The binder covers a mostly helical face of a heavy-metal-associated domain-containing protein from Gammaproteobacteria, a surface where acidic side chains lie beside hydrophobic patches and a few basic groups. The binder is an antibody Fv, numbered sequentially along each chain. Every structure and effect on binding described here is a computer prediction, not a measurement.

Target sequence: MLTLKITDMTCNHCFGLINRAIKELDADAVVTADLTSRSINVQSSQSQDEILDALEEIGYPAKPESTCCSVDRSSKSQNTAN

Starting design: VH: QVQLQESGPGLVKPSETLSLTCTVSGGSKRESSRRKGWIRQPPGKGLEWIGSIYGRRSTNYNPSLKSRVTISVDTSKNQFSLKMNSMTAADTAVYYCARGQKQKPPPPGQLYSKLFGYWGQGTLVTVSS VL: QSALTQPPSVSGAPGQRVAISCTGSSANIGAGYAVHWYQQLPRTAPKLLIYGSSNRPSGVPDRFSGSQSGTSASLVITGLQPEDEADYFCQSEDNIERALVFGTGTKVTVL

Computed backbone of the complex, before any changes:
Amino acid sequence: MLTLKITDMTCNHCFGLINRAIKELDADAVVTADLTSRSINVQSSQSQDEILDALEEIGYPAKPESTCCSVDRSSKSQNTAN
Amino acid sequence: QVQLQESGPGLVKPSETLSLTCTVSGGSKRESSRRKGWIRQPPGKGLEWIGSIYGRRSTNYNPSLKSRVTISVDTSKNQFSLKMNSMTAADTAVYYCARGQKQKPPPPGQLYSKLFGYWGQGTLVTVSS
Amino acid sequence: QSALTQPPSVSGAPGQRVAISCTGSSANIGAGYAVHWYQQLPRTAPKLLIYGSSNRPSGVPDRFSGSQSGTSASLVITGLQPEDEADYFCQSEDNIERALVFGTGTKVTVL
């Protein structure tokens, strides 16, 4: 599950375009939006960078958001890196 | 900075298969995810879209050519290729490779449509015995 | 053979205004798909001139403008210059053919 901030996603029309672009990249992707936070959750077999590039191409640049206790919390994982 | 270069034969015999390669230089870190395509132009005539590839495997082809066209990507070489079977004299044309460009979001009531912002210089392919 | 229809040629004197129409159908322009324009100078590759109906890429002079309404689009060149003599192609998508479609092309001649 990938969470992306899309500052320019202000309405359902914007989300419709975003969803279409991701589905063209991965027809099996599942995309949900929160217009209040201007964020999306993406479930896809495509990499984060591929999704970010697709959104940039259509004019909706996105940034990854840290999810609590996820990859950004890898310092705890380093304690177990044996 | 993004530059595209077609490579392949200038002459193809009738019924044979055309193979063209496009090399992308100066591309982004994620060049493999950029939309890529092939377009052709018979001498003195208009442009005809052949097909596109988006990401690694999302292909879309001109319905009139679909049965004999394959577009593929070699991400390790920043290349993408066109294969077109069963060439005839009617396929004589300049062949362009091309790559997408970022767009502004369309206003309400309009849908974005795919485009090509970067083009190779083209390579003439003549189909002749 | 889906193509967007353009006049075969238009002409104008330097400084004049010329307009190029691009006519589609309810399957493409009429469905809301944005129209793009390409300029092809003699013996060169096409160059993106206008995208998303009316946006100019960096480096394109503001004497080039585009619009789109209904099933049609238009490219307007004001202050026509000798270097504008070229072929111009519109392009959109078609949701029935599921294809990209180019216009038939227009030769602009500067008198």

What happens with heavy-chain G to D at position 100 in CDR-H3, together with light-chain E to Q at position 93 in CDR-L3? Predicted affinity falls sharply, and the working design stays as it is. Light-chain E93 forms a salt bridge with target R20, while heavy-chain G100 grazes target E57. The variant has no reliable pose. Either removing the charge pair or placing an acid near another acid could be responsible.

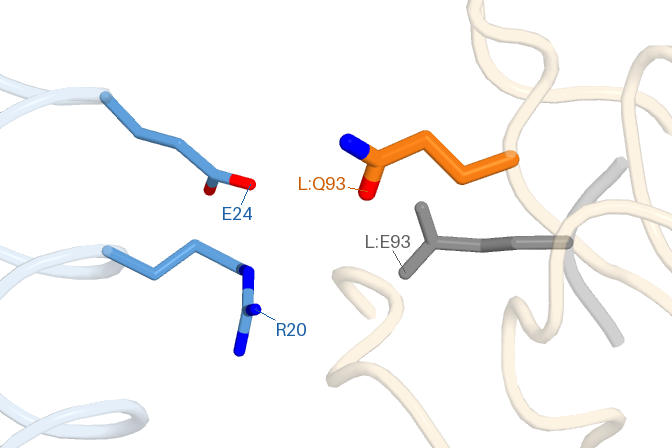
Light-chain E to Q at position 93 with target R20 and E24; close-ups show old side chains in gray, new ones in orange and target residues in blue. Each close-up shows one of several predicted models, with close polar atoms joined by dashes; the description keeps to bonds found in a majority of the models.

How does the design fare with three CDR-H3 edits, K to M at position 102, P to K at position 105 and L to T at position 115? They are predicted to strengthen binding, and all enter the working design. Heavy-chain M102 packs against target E56 and E57, which the lysine only brushed. Heavy-chain K105 keeps the proline's packing on target G59 and Y60 and adds a salt bridge to D8. Heavy-chain position 115 makes no lasting contact either way, and P107 loses its backbone hydrogen bond to target H13. No single edit can take the credit.

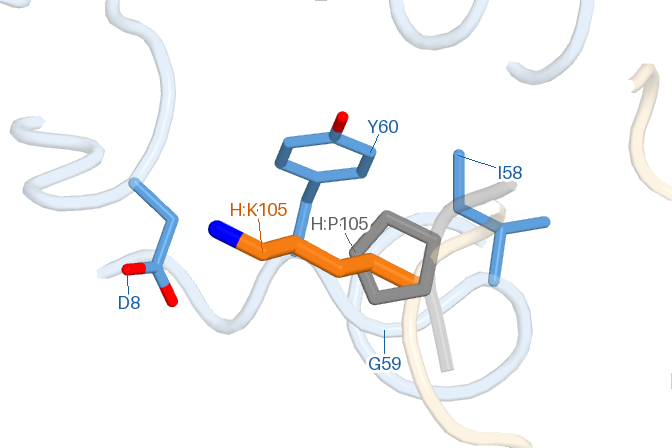
Heavy-chain P to K at position 105, with target D8, I58, G59 and Y60.

What follows from R to P at position 30 in CDR-H1, with K to L at position 114 in CDR-H3? Predicted affinity falls, so neither is kept. Heavy-chain R30 packs on target D49 and D53 and pairs with D53 and E56, whereas proline only skims D53. Heavy-chain L114 gives up the lysine's salt bridge to target E24. Losing two positive charges plausibly hurts on this acidic face, despite a new bridge from heavy-chain R56 to target E50.

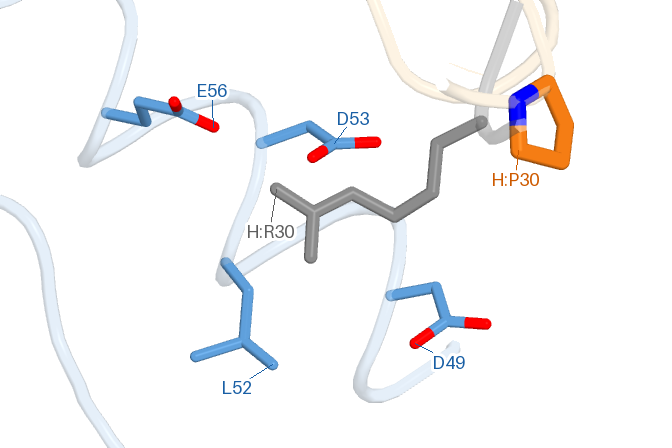
Heavy-chain R to P at position 30, with target D49, L52, D53 and E56.

What does S to A at position 33 in CDR-H1 do? It is predicted to strengthen binding and is carried forward. Alanine drops the serine's hydrogen bond to target D53 but still packs on E50 and D53. Heavy-chain R34 now lies against target D53 in place of R30, and heavy-chain S58 meets target L25. The gain may come from this resettling more than from alanine itself.

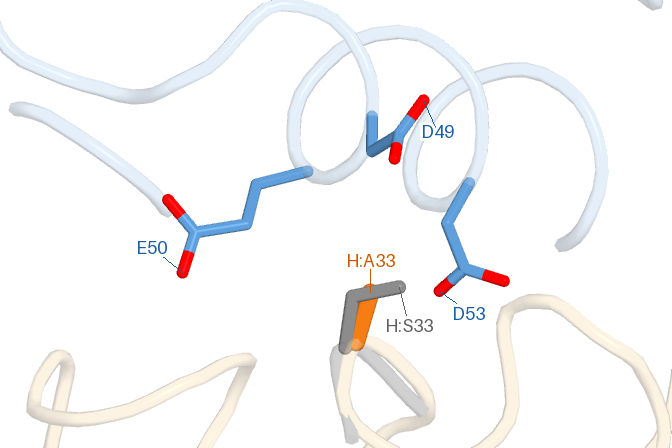
Heavy-chain S to A at position 33, with target D49, E50 and D53.

Suppose CDR-H3 takes M to K at position 102 and Q to Y at position 103? Predicted affinity drops steeply, and both are discarded. In the working design, heavy-chain M102 rests on target E56, and Q103 bonds backbone to backbone with target E57. The variant cannot be placed with confidence. A bulky ring might disturb that backbone pairing, but its effect cannot be separated from the loss of methionine.

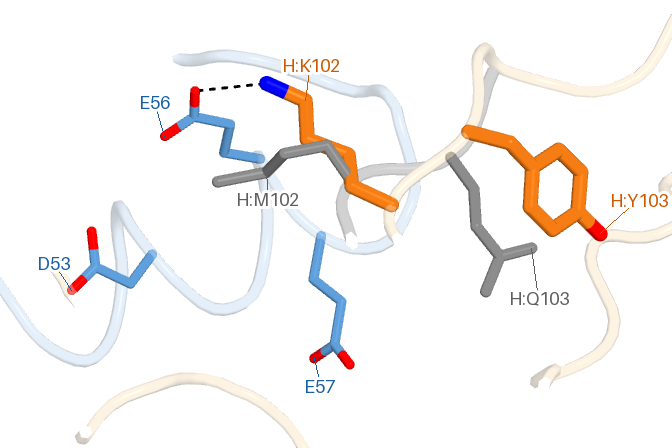
Heavy-chain M to K at position 102 and Q to Y at position 103, with target D53, E56 and E57.

What about R to Q at position 35 in CDR-H1, alongside P to R at position 107 in CDR-H3? The pair is predicted to weaken binding greatly and is set aside. Heavy-chain R35 packs on target E57 and forms a salt bridge that neutral glutamine cannot supply. Heavy-chain P107 has no stable contact, though it may shape the loop. With no dependable pose for the variant, either explanation remains open.

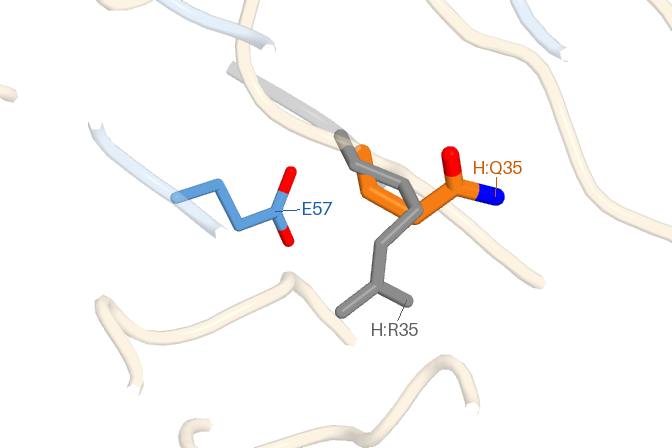
Heavy-chain R to Q at position 35, with target E57.

How does Y to R at position 112 in CDR-H3 turn out? Predicted affinity falls a long way, and tyrosine stays. Heavy-chain Y112 packs on target A21 and I58, hydrogen-bonds to E24 and bonds through its backbone to R20. The variant's placement is uncertain, but a positive charge probably suits this partly hydrophobic spot beside target R20 poorly.

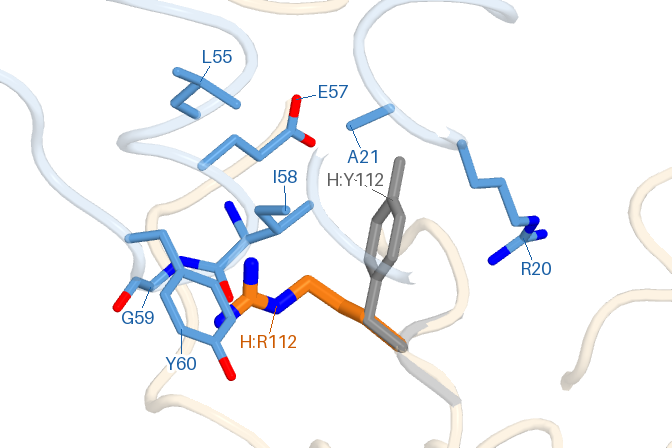
Heavy-chain Y to R at position 112, laid onto the earlier design's pose, with target R20, A21, L55, E57, I58, G59 and Y60.

What is the effect of R to H at position 34 in CDR-H1? Binding is predicted to weaken severely, leaving the working design unchanged. Heavy-chain R34 lies against target D53 and forms salt bridges with D53 and E56. No trustworthy pose emerges with histidine, which is shorter and mostly uncharged and so probably cannot serve those acids.

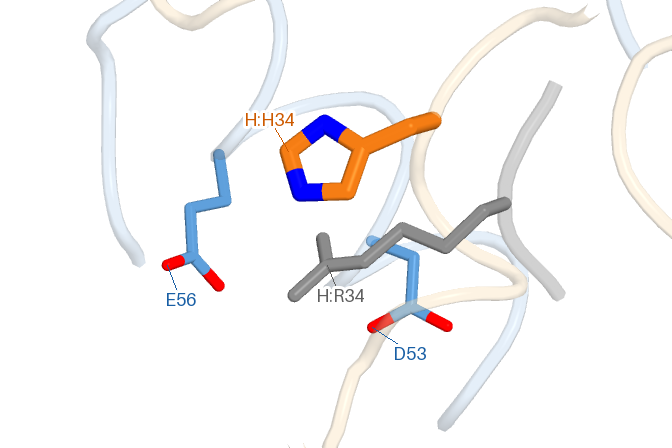
Heavy-chain R to H at position 34, with target D53 and E56.

Where does Y to Q at position 54 in CDR-H2 lead? Predicted affinity rises, and the edit joins the working design. Glutamine keeps the packing on target L25 and the hydrogen bond to E57, giving up contact with A54. Heavy-chain Y112 shifts its hydrogen bond from target E24 to E57 and packs there too. The slimmer side chain may leave room for that rearrangement.

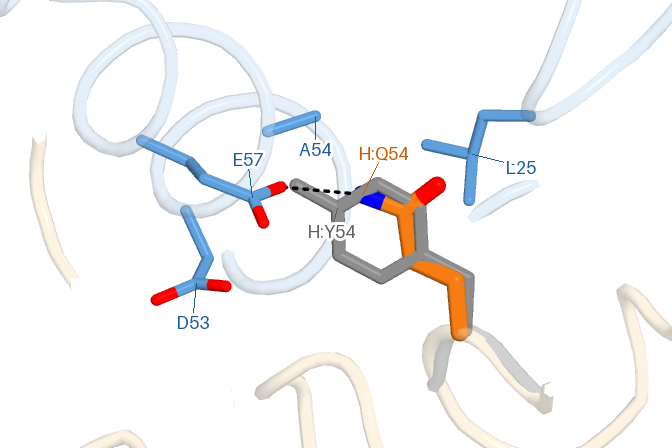
Heavy-chain Y to Q at position 54, with target L25, D53, A54 and E57.

What comes of K to Y at position 105 and L to F at position 111, both in CDR-H3? Together they are predicted to weaken binding substantially, and neither is adopted. Heavy-chain Y105 packs on target D8, G59 and Y60 without the salt bridge. Heavy-chain F111 leans on target H13, whereas leucine lightly touched L17 and R20. CDR-H2 also loses contacts with target L25 and E50, suggesting that the added bulk shifts the binder.

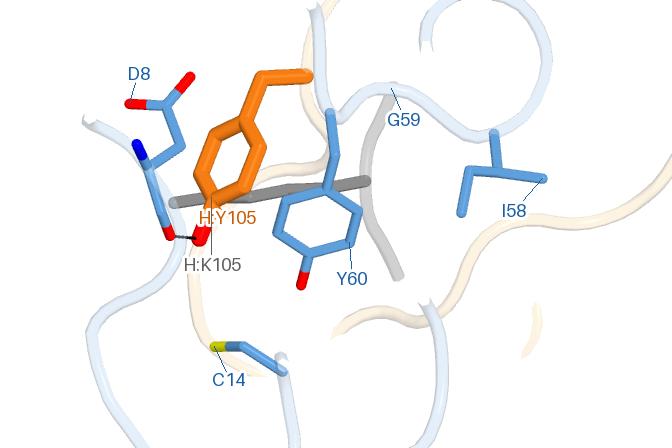
Heavy-chain K to Y at position 105, with target D8, C14, I58, G59 and Y60.

What if A to S at position 33 in CDR-H1 accompanies Y to P at position 112 in CDR-H3? Predicted affinity holds about level, and the working design is retained. Serine packs on target E50 and D53 as alanine does. Proline loses the tyrosine's contacts with target E57 but packs on L17 and I58. Nonpolar contact may therefore be enough at heavy-chain position 112, although the two edits could offset each other.

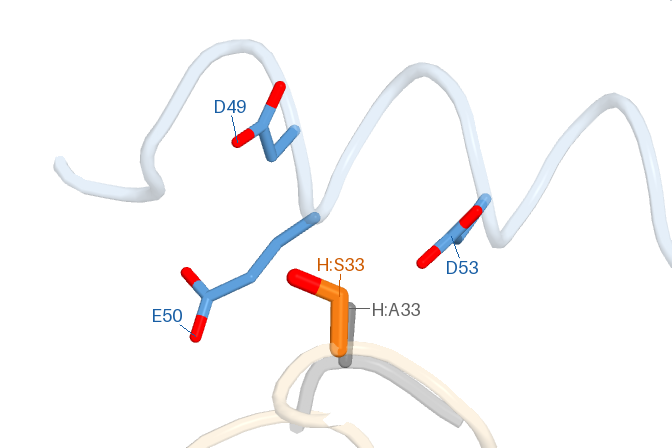
Heavy-chain A to S at position 33, with target D49, E50 and D53.

How does CDR-H3 respond to K to E at position 105, G to E at position 109 and L to F at position 111? Predicted affinity plunges, and all are dropped. Heavy-chain K105 pairs with target D8, G109 brushes target H13, and L111 grazes target L17 and R20. The variant yields no credible pose. Repulsion from target D8 is plausible, but phenylalanine at heavy-chain position 111 is common to this loss and an earlier one.

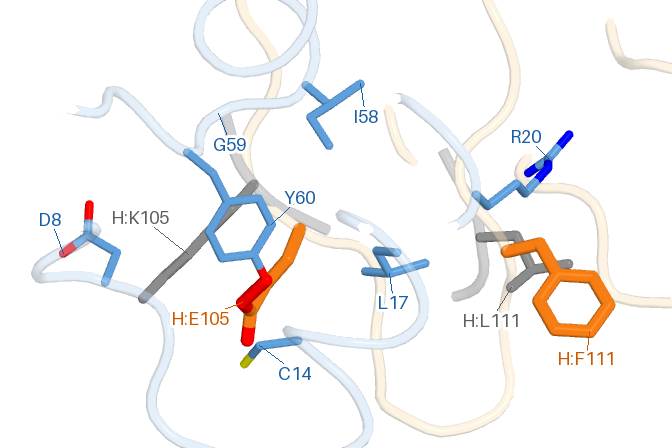
Heavy-chain K to E at position 105 and L to F at position 111, with target D8, C14, L17, R20, I58, G59 and Y60.

What results from Q to G at position 110 and Y to H at position 118, both in CDR-H3? These edits are predicted to strengthen binding and pass into the working design. Glutamine only skimmed target H13 and L17, while glycine makes a backbone hydrogen bond to H13, perhaps because it bends more freely. Heavy-chain position 118 has no persistent contact before or after, yet may contribute. The gain comes despite heavy-chain R34 losing its salt bridge to target D53, and Q54 its hydrogen bond to target E57.

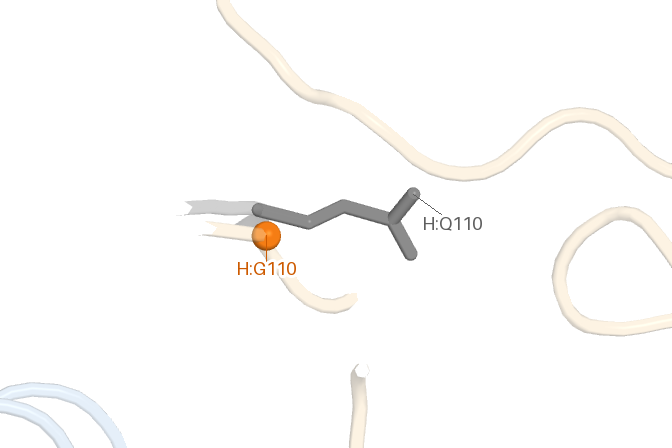
Heavy-chain Q to G at position 110, with no target residue near enough to draw.

What does K to P at position 105 in CDR-H3 bring? Predicted affinity is essentially unchanged, so lysine remains. Proline loses the salt bridge to target D8 but keeps the packing on G59 and Y60. The bridge thus seems dispensable, which hints that its loss alone does not explain the tyrosine and glutamate variants.

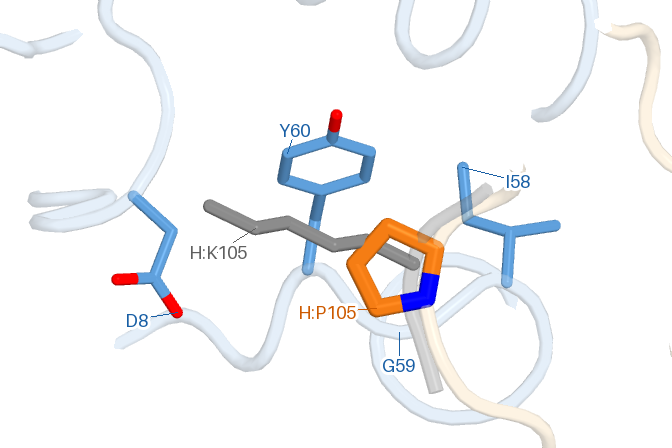
Heavy-chain K to P at position 105, with target D8, I58, G59 and Y60.

How does R to E at position 30 in CDR-H1 play out? It is predicted to weaken binding drastically and is not kept. Heavy-chain R30 packs on target D49 and L52 and pairs with E56. The variant has no well-defined pose, probably because glutamate is repelled by this cluster of acids.

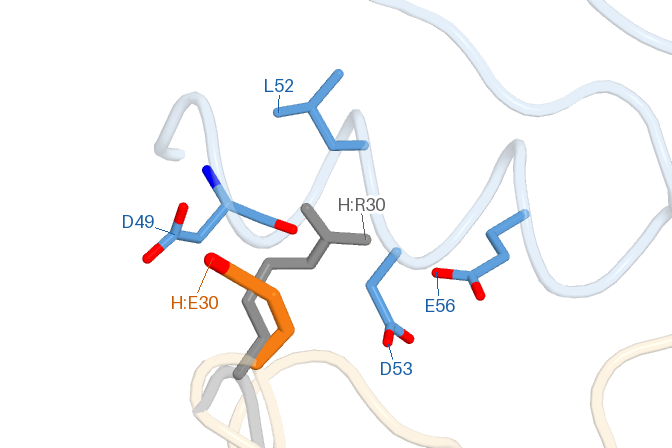
Heavy-chain R to E at position 30, laid onto the earlier design's pose, with target D49, L52, D53 and E56.

And R to N at position 30 in the same loop? Predicted affinity barely moves, and the working design keeps arginine. Asparagine gives up the salt bridge to target E56 but packs on D49 and hydrogen-bonds to its backbone. Avoiding a negative charge here appears to matter more than supplying a positive one.

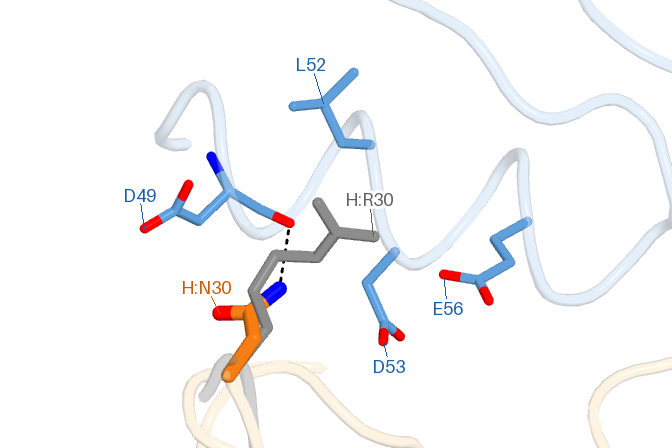
Heavy-chain R to N at position 30, with target D49, L52, D53 and E56.

What happens with R to N at position 34 in CDR-H1? Predicted affinity falls heavily, and arginine stays. Heavy-chain R34 packs on target D53, while asparagine makes no sustained contact. Heavy-chain R30, A33 and R35 also lose packing, and new polar contacts elsewhere do not compensate. As with histidine, a shorter side chain seems unable to keep this loop seated.

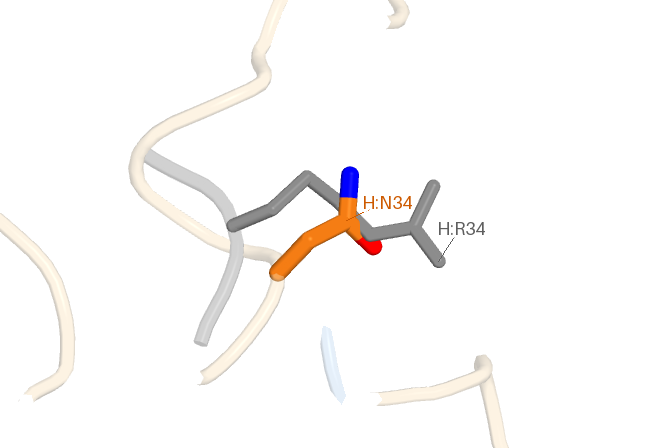
Heavy-chain R to N at position 34, with the old binder laid onto the new pose and no target residue close enough to draw.

The best design overall carries heavy-chain A33, Q54, M102, K105, G110, T115 and H118, with the light chain unchanged. Its interface is modelled with confidence, and its predicted affinity is far above that of the start.

Final design: VH: QVQLQESGPGLVKPSETLSLTCTVSGGSKRESARRKGWIRQPPGKGLEWIGSIQGRRSTNYNPSLKSRVTISVDTSKNQFSLKMNSMTAADTAVYYCARGQMQKKPPPGGLYSKTFGHWGQGTLVTVSS VL: QSALTQPPSVSGAPGQRVAISCTGSSANIGAGYAVHWYQQLPRTAPKLLIYGSSNRPSGVPDRFSGSQSGTSASLVITGLQPEDEADYFCQSEDNIERALVFGTGTKVTVL

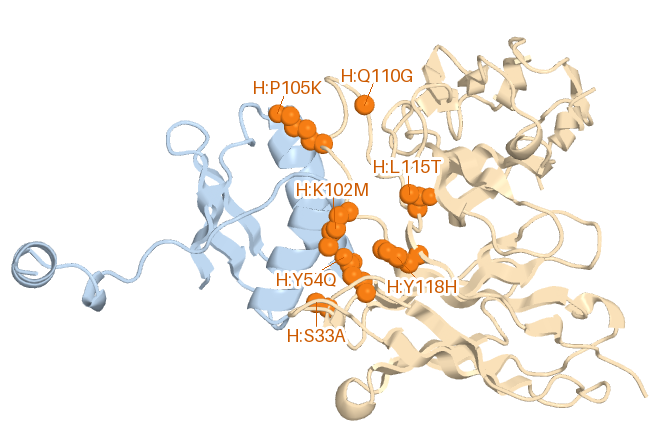
The whole final complex, with the target pale blue, the binder pale orange and side chains that differ from the start as orange spheres.

Against this target, the predictions favor a basic CDR-H1 facing the acidic helix from D49 to E57. Arginine at heavy-chain position 34 has the clearest support, while position 30 accepts arginine or asparagine and position 33 is served by a small residue. Heavy-chain R35 and K114 pair with target E57 and E24 and look worth keeping, though neither was tested alone. At heavy-chain position 54, glutamine is favored over tyrosine beside target L25.

In CDR-H3, the favored arrangement has M102 against target E56 and E57, backbone hydrogen bonds from Q103 and G110, lysine or proline at position 105 over target G59 and Y60, and an uncharged residue at position 112 against target I58. The predictions argue against an acid at heavy-chain position 30, histidine or asparagine at 34 and arginine at 112. More tentatively, they discourage new acids in CDR-H3 and aromatic rings at its positions 103, 105 and 111.